Client: The target is an FkbM family methyltransferase: MGAAVLADDGGRVINPSHHERGLVAAWLGNAVGTFVDVGAGDPIRGNQTYHLELNGWKGLLIEPSVELAKALETTRKSPVVPVACAGPGAPDTLQLWLLGWEARSHLFPGDQPSGMIRVAARTLDDILAEAGITSFDFLSVDVGGTEADVLSGFTASRFKPRLILVDDRVNFGRSRRLLRAHGYVPVRRTGHNAWFVPRRLARIALADRMTLAWHYGPARLTRRLMRRVMV

The starting nanobody, numbered sequentially, is: QVQLQESGGGLVQAGGSLRLSCAASGSGLRYSRMGWYRQAPGKEREFVAAIRLAGTTNYADSVKGRFTISRDNAKNTVYLQMNSLKPEDTAVYYCAVTLLLDYDNYYWGQGTQVTVSS

A model of the two together, with the target as the first chain:
Amino acid sequence: MGAAVLADDGGRVINPSHHERGLVAAWLGNAVGTFVDVGAGDPIRGNQTYHLELNGWKGLLIEPSVELAKALETTRKSPVVPVACAGPGAPDTLQLWLLGWEARSHLFPGDQPSGMIRVAARTLDDILAEAGITSFDFLSVDVGGTEADVLSGFTASRFKPRLILVDDRVNFGRSRRLLRAHGYVPVRRTGHNAWFVPRRLARIALADRMTLAWHYGPARLTRRLMRRVMV
Amino acid sequence: QVQLQESGGGLVQAGGSLRLSCAASGSGLRYSRMGWYRQAPGKEREFVAAIRLAGTTNYADSVKGRFTISRDNAKNTVYLQMNSLKPEDTAVYYCAVTLLLDYDNYYWGQGTQVTVSS
């Protein structure tokens, strides 16, 4: 069964990434657009953009892991950029930890890296400019801990995606501040992803308001302290 | 906006080798897909080999094991190493490039002649 199967309770395991992809598709609607997938990862399983590509979307897949980038090229129609996204002023290359086929700059407790790789590093703005992209619809950022650095190199008000998903569990708060400076507000949280949209498109249900208060309100400081203790 | 310069063609005896080069210039090339096609007299242009940015390669069955495609991303240059050449490989070889998000449009070089004598 392919990635197009939405989460349900008819005897299948329901997980946030299946439900989340359905919610993303519903938000984006049926009109074909352009995506940018930073930290694209596995070409199909748990992928934020594969189902969009099957529906005619075009896009850019950014993935620094050599093995994952090759898998993406073999499986996906969208072009693959095998670089790390970094903030302004970062070196032209970065060293990343290898965890299986994944490449990350951050290690969580229990991670057992198999080595390190050195990869080219570019800001997202530079990658988009060099690709000739002037605007696009959907941004997914999931790079395993340095999402705020990616966003610090991204001028969201210039490219104007309708939806940004950010895995902000490591840098919560900073991602929000960076995106707010470009007119983007949080409207939802699913799993580890915060949803940001231009303020004119913001729609917030009651349940999403309570989730946002948990992640961005007074309880945020408590969760940051707990992460320090549990590291 | 994209310009392609092929080189390396020529006359060679059967069993010999040639190395074709194609230097690309213009905007949008950093993330392009690059490849080679060929056209023999009186025949349709046919696919030979392609290479993608992360190094994934594809070959026509008629050239597998004899031809090797490679690219230098810093120079925007694609190469075709042709070994064990046969008279059937005689053709004009065209460099081809597609740009990001414009997958259906090919930019073509002017071609370079490869002639394999028996």
């Amino acid at each position: 069964m392919g990635a197009a199967v939405l989460a349900d309770d008819g005897g299948r395991v329901i997980n946030p990434s299946h439900h989340e992809r359905g919610l993303v598709a519903a938000w984006l609607g049926n009109a074909v657009g352009t995506f940018v997938d930073v930290g694209a990862g596995d070409p199909i399983r748990g992928n934020q953009t594969y189902h969009l590509e099957l529906n005619g979307w075009k896009g850019l897949l950014i993935e620094p892991s050599v093995e994952l980038a090759k898998a993406l090229e073999t499986t996906r129609k969208s072009p693959v950029v095998p670089v790390a996204c970094a903030g302004p002023g970062a070196p032209d290359t970065l060293q990343l930890w290898l965890l299986g086929w994944e490449a990350r700059s951050h290690l969580f407790p229990g991670d057992q890296p198999s080595g390190m790789i050195r990869v080219a590093a570019r800001t997202l703005d530079d990658i988009l400019a060099e690709a000739g992209i002037t605007s696009f619809d959907f941004l997914s950022v999931d790079v395993g801990g340095t999402e705020a650095d990616v966003l610090s190199g991204f001028t969201a008000s210039r490219f104007k995606p309708r939806l940004i998903l950010v895995d902000d569990r490591v840098n919560f708060g900073r991602s929000r501040r960076l995106l707010r400076a470009h007119g983007y507000v949080p409207v939802r949280r699913t799993g580890h992803n915060a949803w940001f949209v231009p303020r004119r498109l913001a729609r917030i249900a009651l349940a999403d308001r309570m989730t946002l208060a948990w992640h961005y309100g007074p309880a945020r400081l408590t969760r940051r302290l707990m992460r320090r203790v549990m590291v | 906006q994209v310009q392609l310069q092929e080189s390396g063609g020529g006359l060679v005896q059967a069993g010999g080798s040639l190395r074709l080069s194609c230097a690309a210039s213009g905007s949008g090339l950093r993330y392009s897909r690059m490849g080679w096609y060929r056209q023999a007299p009186g025949k349709e242009r046919e696919f030979v080999a392609a290479i993608r940015l992360a190094g994934t390669t594809n070959y026509a069955d008629s050239v597998k094991g004899r031809f090797t495609i490679s690219r230098d991303n810093a120079k925007n240059t694609v190469y075709l190493q042709m070994n064990s050449l046969k008279p059937e490989d005689t053709a004009v070889y065209y460099c081809a490039v597609t740009l990001l998000l414009d997958y259906d449009n090919y930019y073509w070089g002017q071609g370079t002649q490869v002639t394999v004598s028996s």

Consultant: All structures and binding effects here are inferred by computation, not observed.

Client: What does L101K in the binder's CDR3 do?

Consultant: Predicted affinity rises, and this mutant becomes the parent sequence. Leu101 rests against target Lys58, Gly59 and Ile133, whereas lysine lies against Ala131. Binder Tyr31 and Leu100 gain contacts with target Val83 and Glu130, respectively. However, Tyr31 leaves target Ile127, and Glu130 loses its polar bonds to binder Arg30 and Tyr31, so the contacts do not clearly explain the gain.

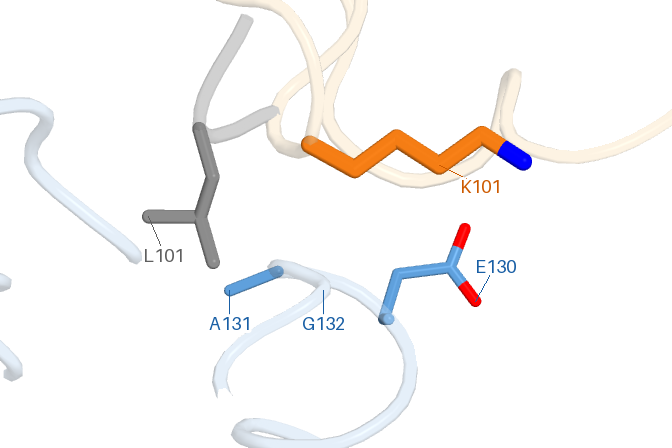
L101K near target Glu130, Ala131 and Gly132, with the old side chain overlaid in gray, the new in orange and the target in blue. The close-ups each come from a single predicted structure, whose polar contacts are dashed; the discussion ignores those that don't recur across predictions.

Client: What about Y31R in CDR1?

Consultant: It scores below the parent sequence. Tyr31 contacts target Val81, Val83 and Glu130 and hydrogen-bonds to Arg122. Arginine finds no lasting partner, and binder Leu100 loses target Leu60. A flexible, charged side chain probably suits the valines less than an aromatic ring does.

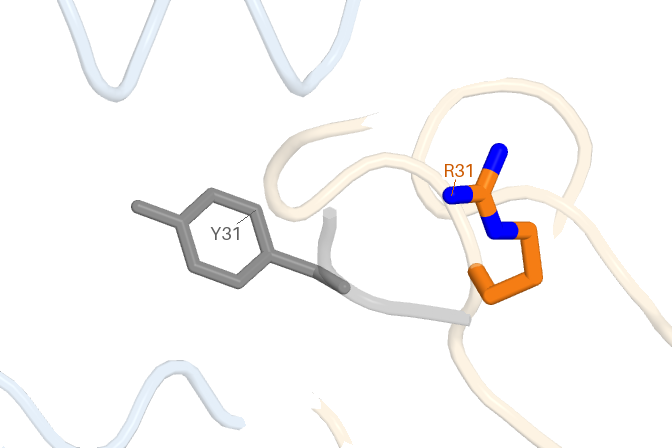
Y31R overlaid, with no target residue near enough to show.

Client: And A54D in CDR2?

Consultant: Predicted affinity falls sharply. Ala54 touches target Ala69, and its backbone hydrogen-bonds to Glu73. The mutant cannot be placed reliably, but aspartate plausibly crowds this spot and repels the glutamate.

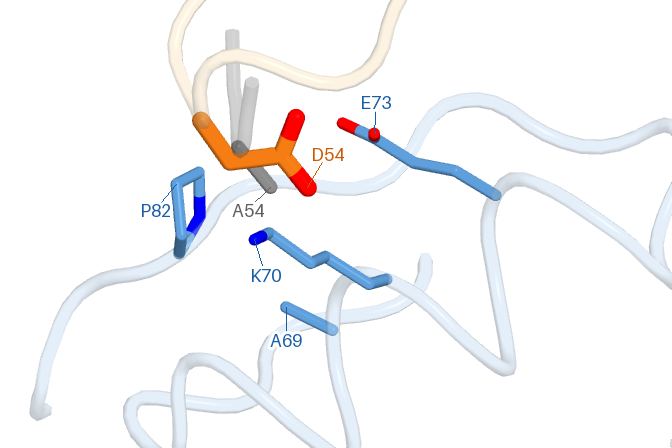
A54D on the parent's pose, beside target Ala69, Lys70, Glu73 and Pro82.

Client: How does the neighboring G55N fare?

Consultant: Predicted affinity is essentially unchanged, and Gly55 stays. Either residue only grazes target Glu73. Binder Ala54 gains contact with target Lys70 while binder Asp104 loses its salt bridge to target Lys58, changes that may offset each other.

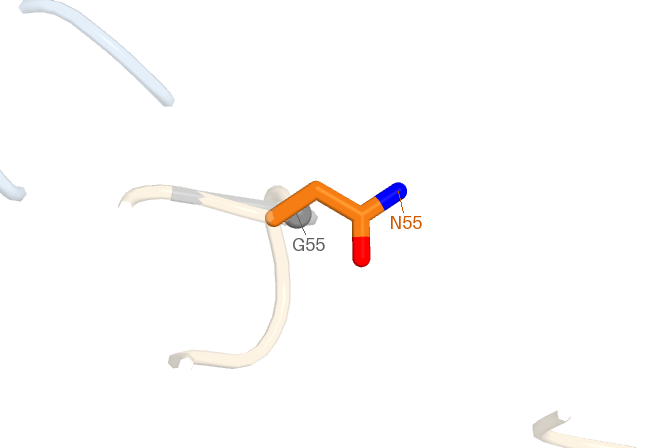
G55N, with no target residue near enough to show.

Client: What happens with L100P in CDR3?

Consultant: It brings a predicted gain and joins L101K in the parent sequence. Leucine contacts target Leu60, Pro79, Val81, Glu130 and Ala131; proline keeps only Pro79 and Ala131. Binder Tyr31 trades target Val83 for Ile127 and Ala131, binder Arg52 gains a hydrogen bond to the target's Arg76 backbone, and binder Lys101 leaves Ala131. Proline's restricted backbone may hold the loop in a shape that seats other residues better.

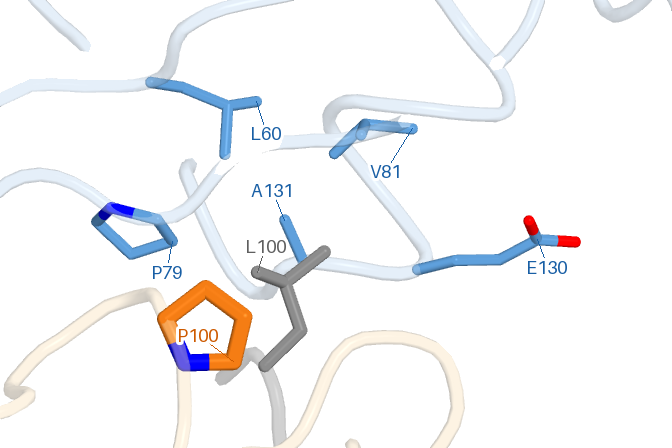
L100P with target Leu60, Pro79, Val81, Glu130 and Ala131.

Client: What does Y31R do in this background?

Consultant: The predicted loss is large. Here Tyr31 lies against target Val81, Ile127, Glu130 and Ala131, hydrogen-bonding to Glu130. Arginine yields no dependable pose. Although it could in principle pair with the glutamate, it probably cannot replace the ring on this largely nonpolar patch.

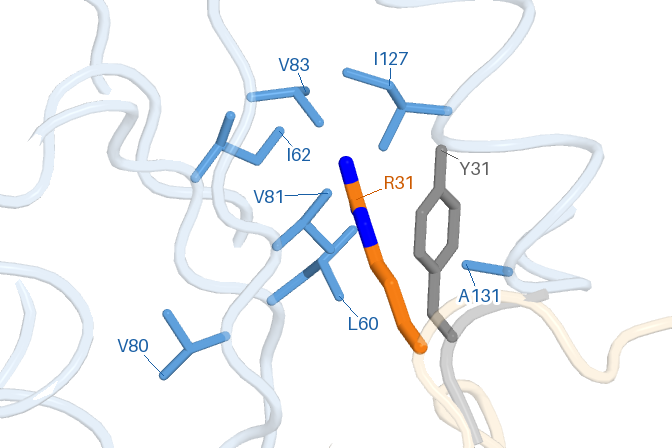
Y31R on the parent's pose, with target residues including Val81, Ile127 and Ala131.

Client: And Y103G in CDR3?

Consultant: This mutant scores far below the parent sequence. Tyr103 spreads across target Lys58, Lys77, Ser78 and Pro79 and hydrogen-bonds to Ser78. Glycine maintains none of this. Losing the ring and hydroxyl likely explains the drop, perhaps along with a looser loop.

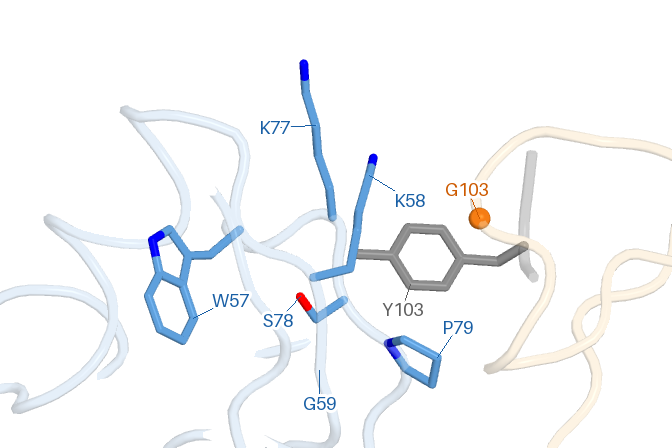
Y103G facing target Trp57 to Gly59 and Lys77 to Pro79.

Client: How about L53F in CDR2?

Consultant: Predicted affinity rises greatly, and the substitution is carried forward. Both residues sit against target Pro82 and hydrogen-bond through their backbone to Glu73. Binder Arg30 also gains a backbone-to-backbone hydrogen bond with target Glu130. Aromatic rings often stack well on proline, so phenylalanine may fit the same partner better.

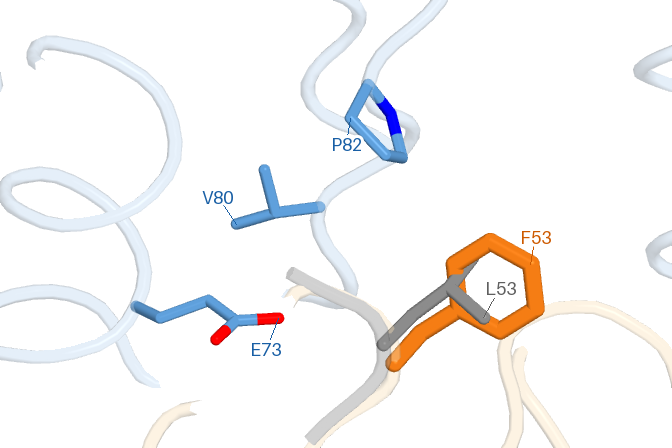
L53F beside target Glu73, Val80 and Pro82.

Client: What comes of R52Y next door?

Consultant: A predicted loss. Arg52 hydrogen-bonds to the target backbone at Glu73, Arg76 and Ser78, while tyrosine merely leans on Glu73. Arginine's branched tip can donate to several carbonyls at once, which a single hydroxyl probably cannot match.

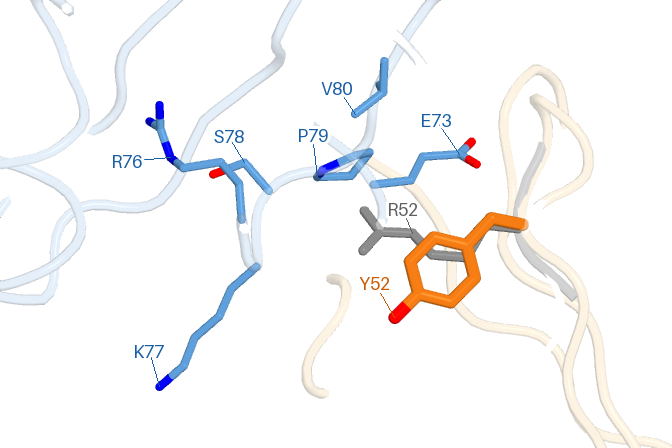
R52Y with target Glu73 and Arg76 to Val80.

Client: And L29N in CDR1?

Consultant: Predicted affinity falls steeply. Leu29 only brushes target Glu130, yet the mutant has no reliable placement, so direct contacts do not explain it. Leucine may support the shape of its own loop.

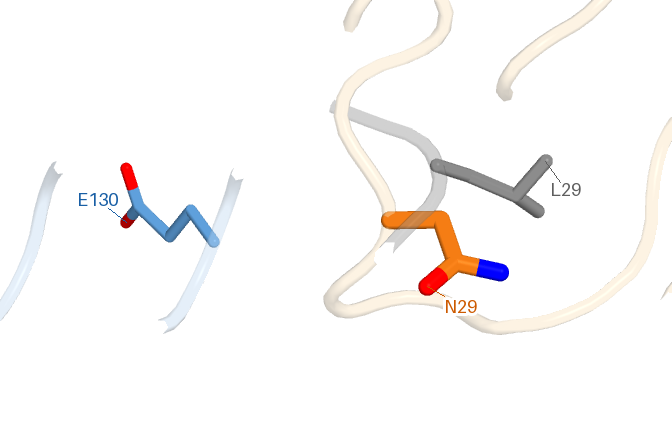
L29N on the parent's pose, near target Glu130.

Client: What does K101I do in CDR3?

Consultant: It scores about level with the parent sequence, which keeps lysine. Lys101 now touches target Gly132, whereas isoleucine reaches Gly59, Leu60 and Ile133. Binder Tyr103 loses its hydrogen bond to target Ser78, possibly cancelling any benefit from the nonpolar packing.

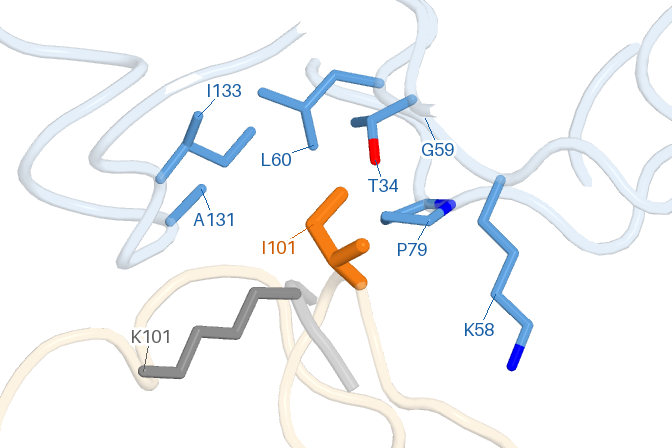
K101I with target residues including Gly59, Leu60 and Ile133.

Client: How does F53V compare?

Consultant: Predicted affinity falls. Valine keeps the backbone bond to target Glu73 and the contact with Pro82, though binder Tyr103 loses target Lys77. With both leucine and valine trailing phenylalanine, a broad aromatic face seems to suit Pro82 better than an aliphatic one.

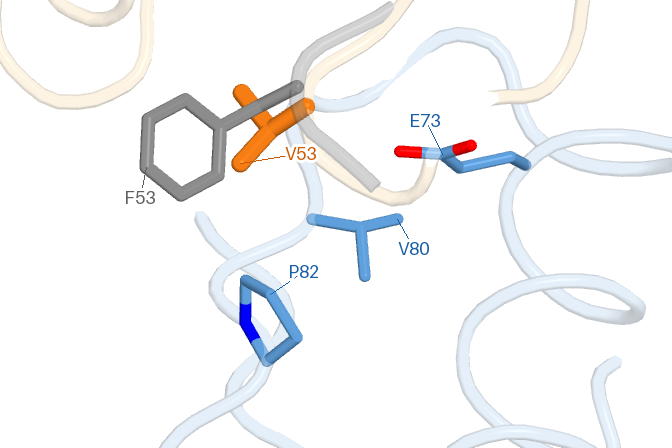
F53V beside target Glu73, Val80 and Pro82.

Client: What about the reversion P100L?

Consultant: It scores below the parent sequence. Leucine retains target Pro79 and exchanges Ala131 for Leu60 and Ile133, while binder Lys101 loses target Gly132. Leucine again reaches further yet trails proline, suggesting that loop shape matters more here than bulk.

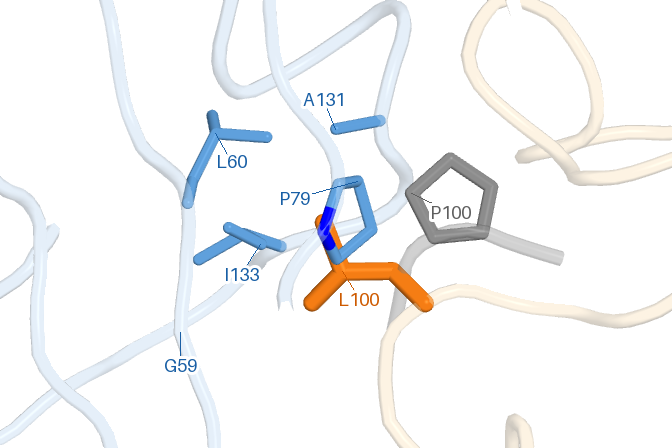
P100L with target Gly59, Leu60, Pro79, Ala131 and Ile133.

Client: And D104S in CDR3?

Consultant: The result is a predicted loss. Asp104 forms a salt bridge with target Lys58, which neutral serine scarcely reaches. Binder Tyr103 also loses target Lys58 and Lys77, and binder Lys101 loses target Gly132, so the charge pair may help position the loop.

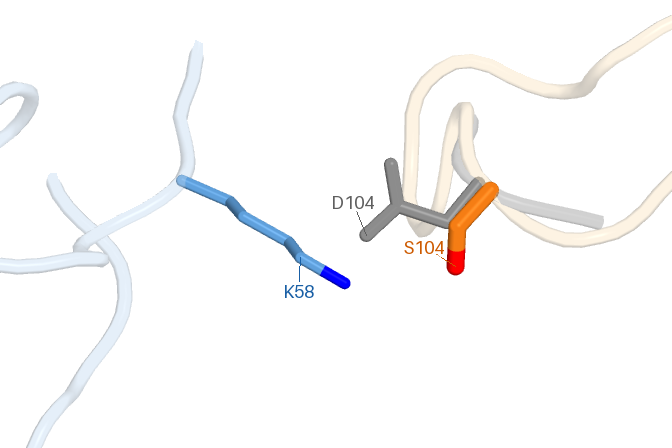
D104S beside target Lys58.

Client: What does Y31R do with Phe53 present?

Consultant: Predicted affinity falls a long way. Tyr31 touches target Val81 and Ala131 and hydrogen-bonds to Glu130, while the mutant gives no trustworthy pose. Arginine loses in every background tried, which points to a preference for tyrosine's combination of ring and hydroxyl.

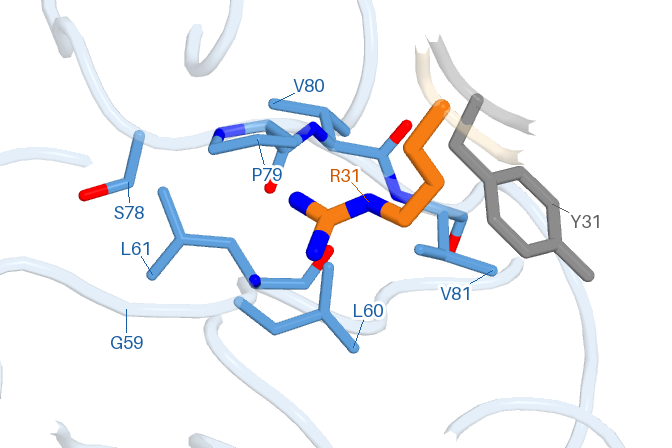
Y31R on the parent's pose, with target residues including Leu60, Pro79 and Val81.

Client: Which design comes out best overall?

Consultant: The one carrying L53F, L100P and L101K, with predicted affinity far above the start and a confidently modelled interface: QVQLQESGGGLVQAGGSLRLSCAASGSGLRYSRMGWYRQAPGKEREFVAAIRFAGTTNYADSVKGRFTISRDNAKNTVYLQMNSLKPEDTAVYYCAVTLPKDYDNYYWGQGTQVTVSS

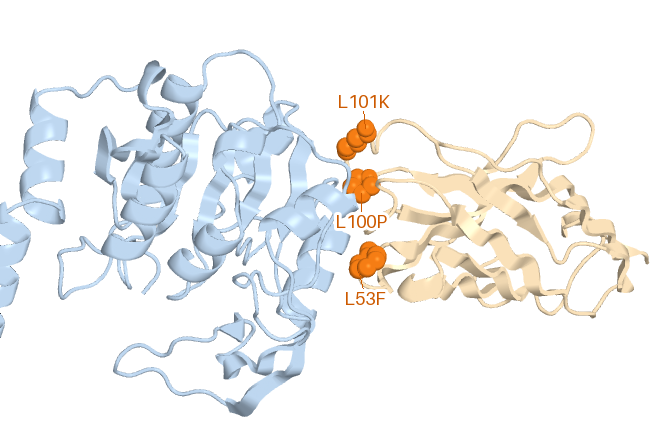
The final complex, with the target pale blue, the binder pale orange and the side chains from L53F, L100P and L101K as orange spheres.

Client: What does this target want from a binder?

Consultant: The predictions favor aromatic rings at three binder positions: Tyr31 on target Val81 and Ala131, Phe53 on target Pro82, and Tyr103 across target Lys58 and Lys77 to Pro79. They also favor binder Arg52 bonding to the target backbone and an acidic Asp104 opposite target Lys58. Target Glu73 is held by the CDR2 backbone and binder Thr56, and target Glu130 by binder Arg30 and Tyr31, though positions 30 and 56 are untested.

In the binder's CDR3, proline is preferred to leucine at 100, while 101 accepts lysine or isoleucine. The predictions argue against arginine at 31, aspartate at 54, asparagine at 29, smaller aliphatic residues at 53, and giving up Arg52, Tyr103 or Asp104.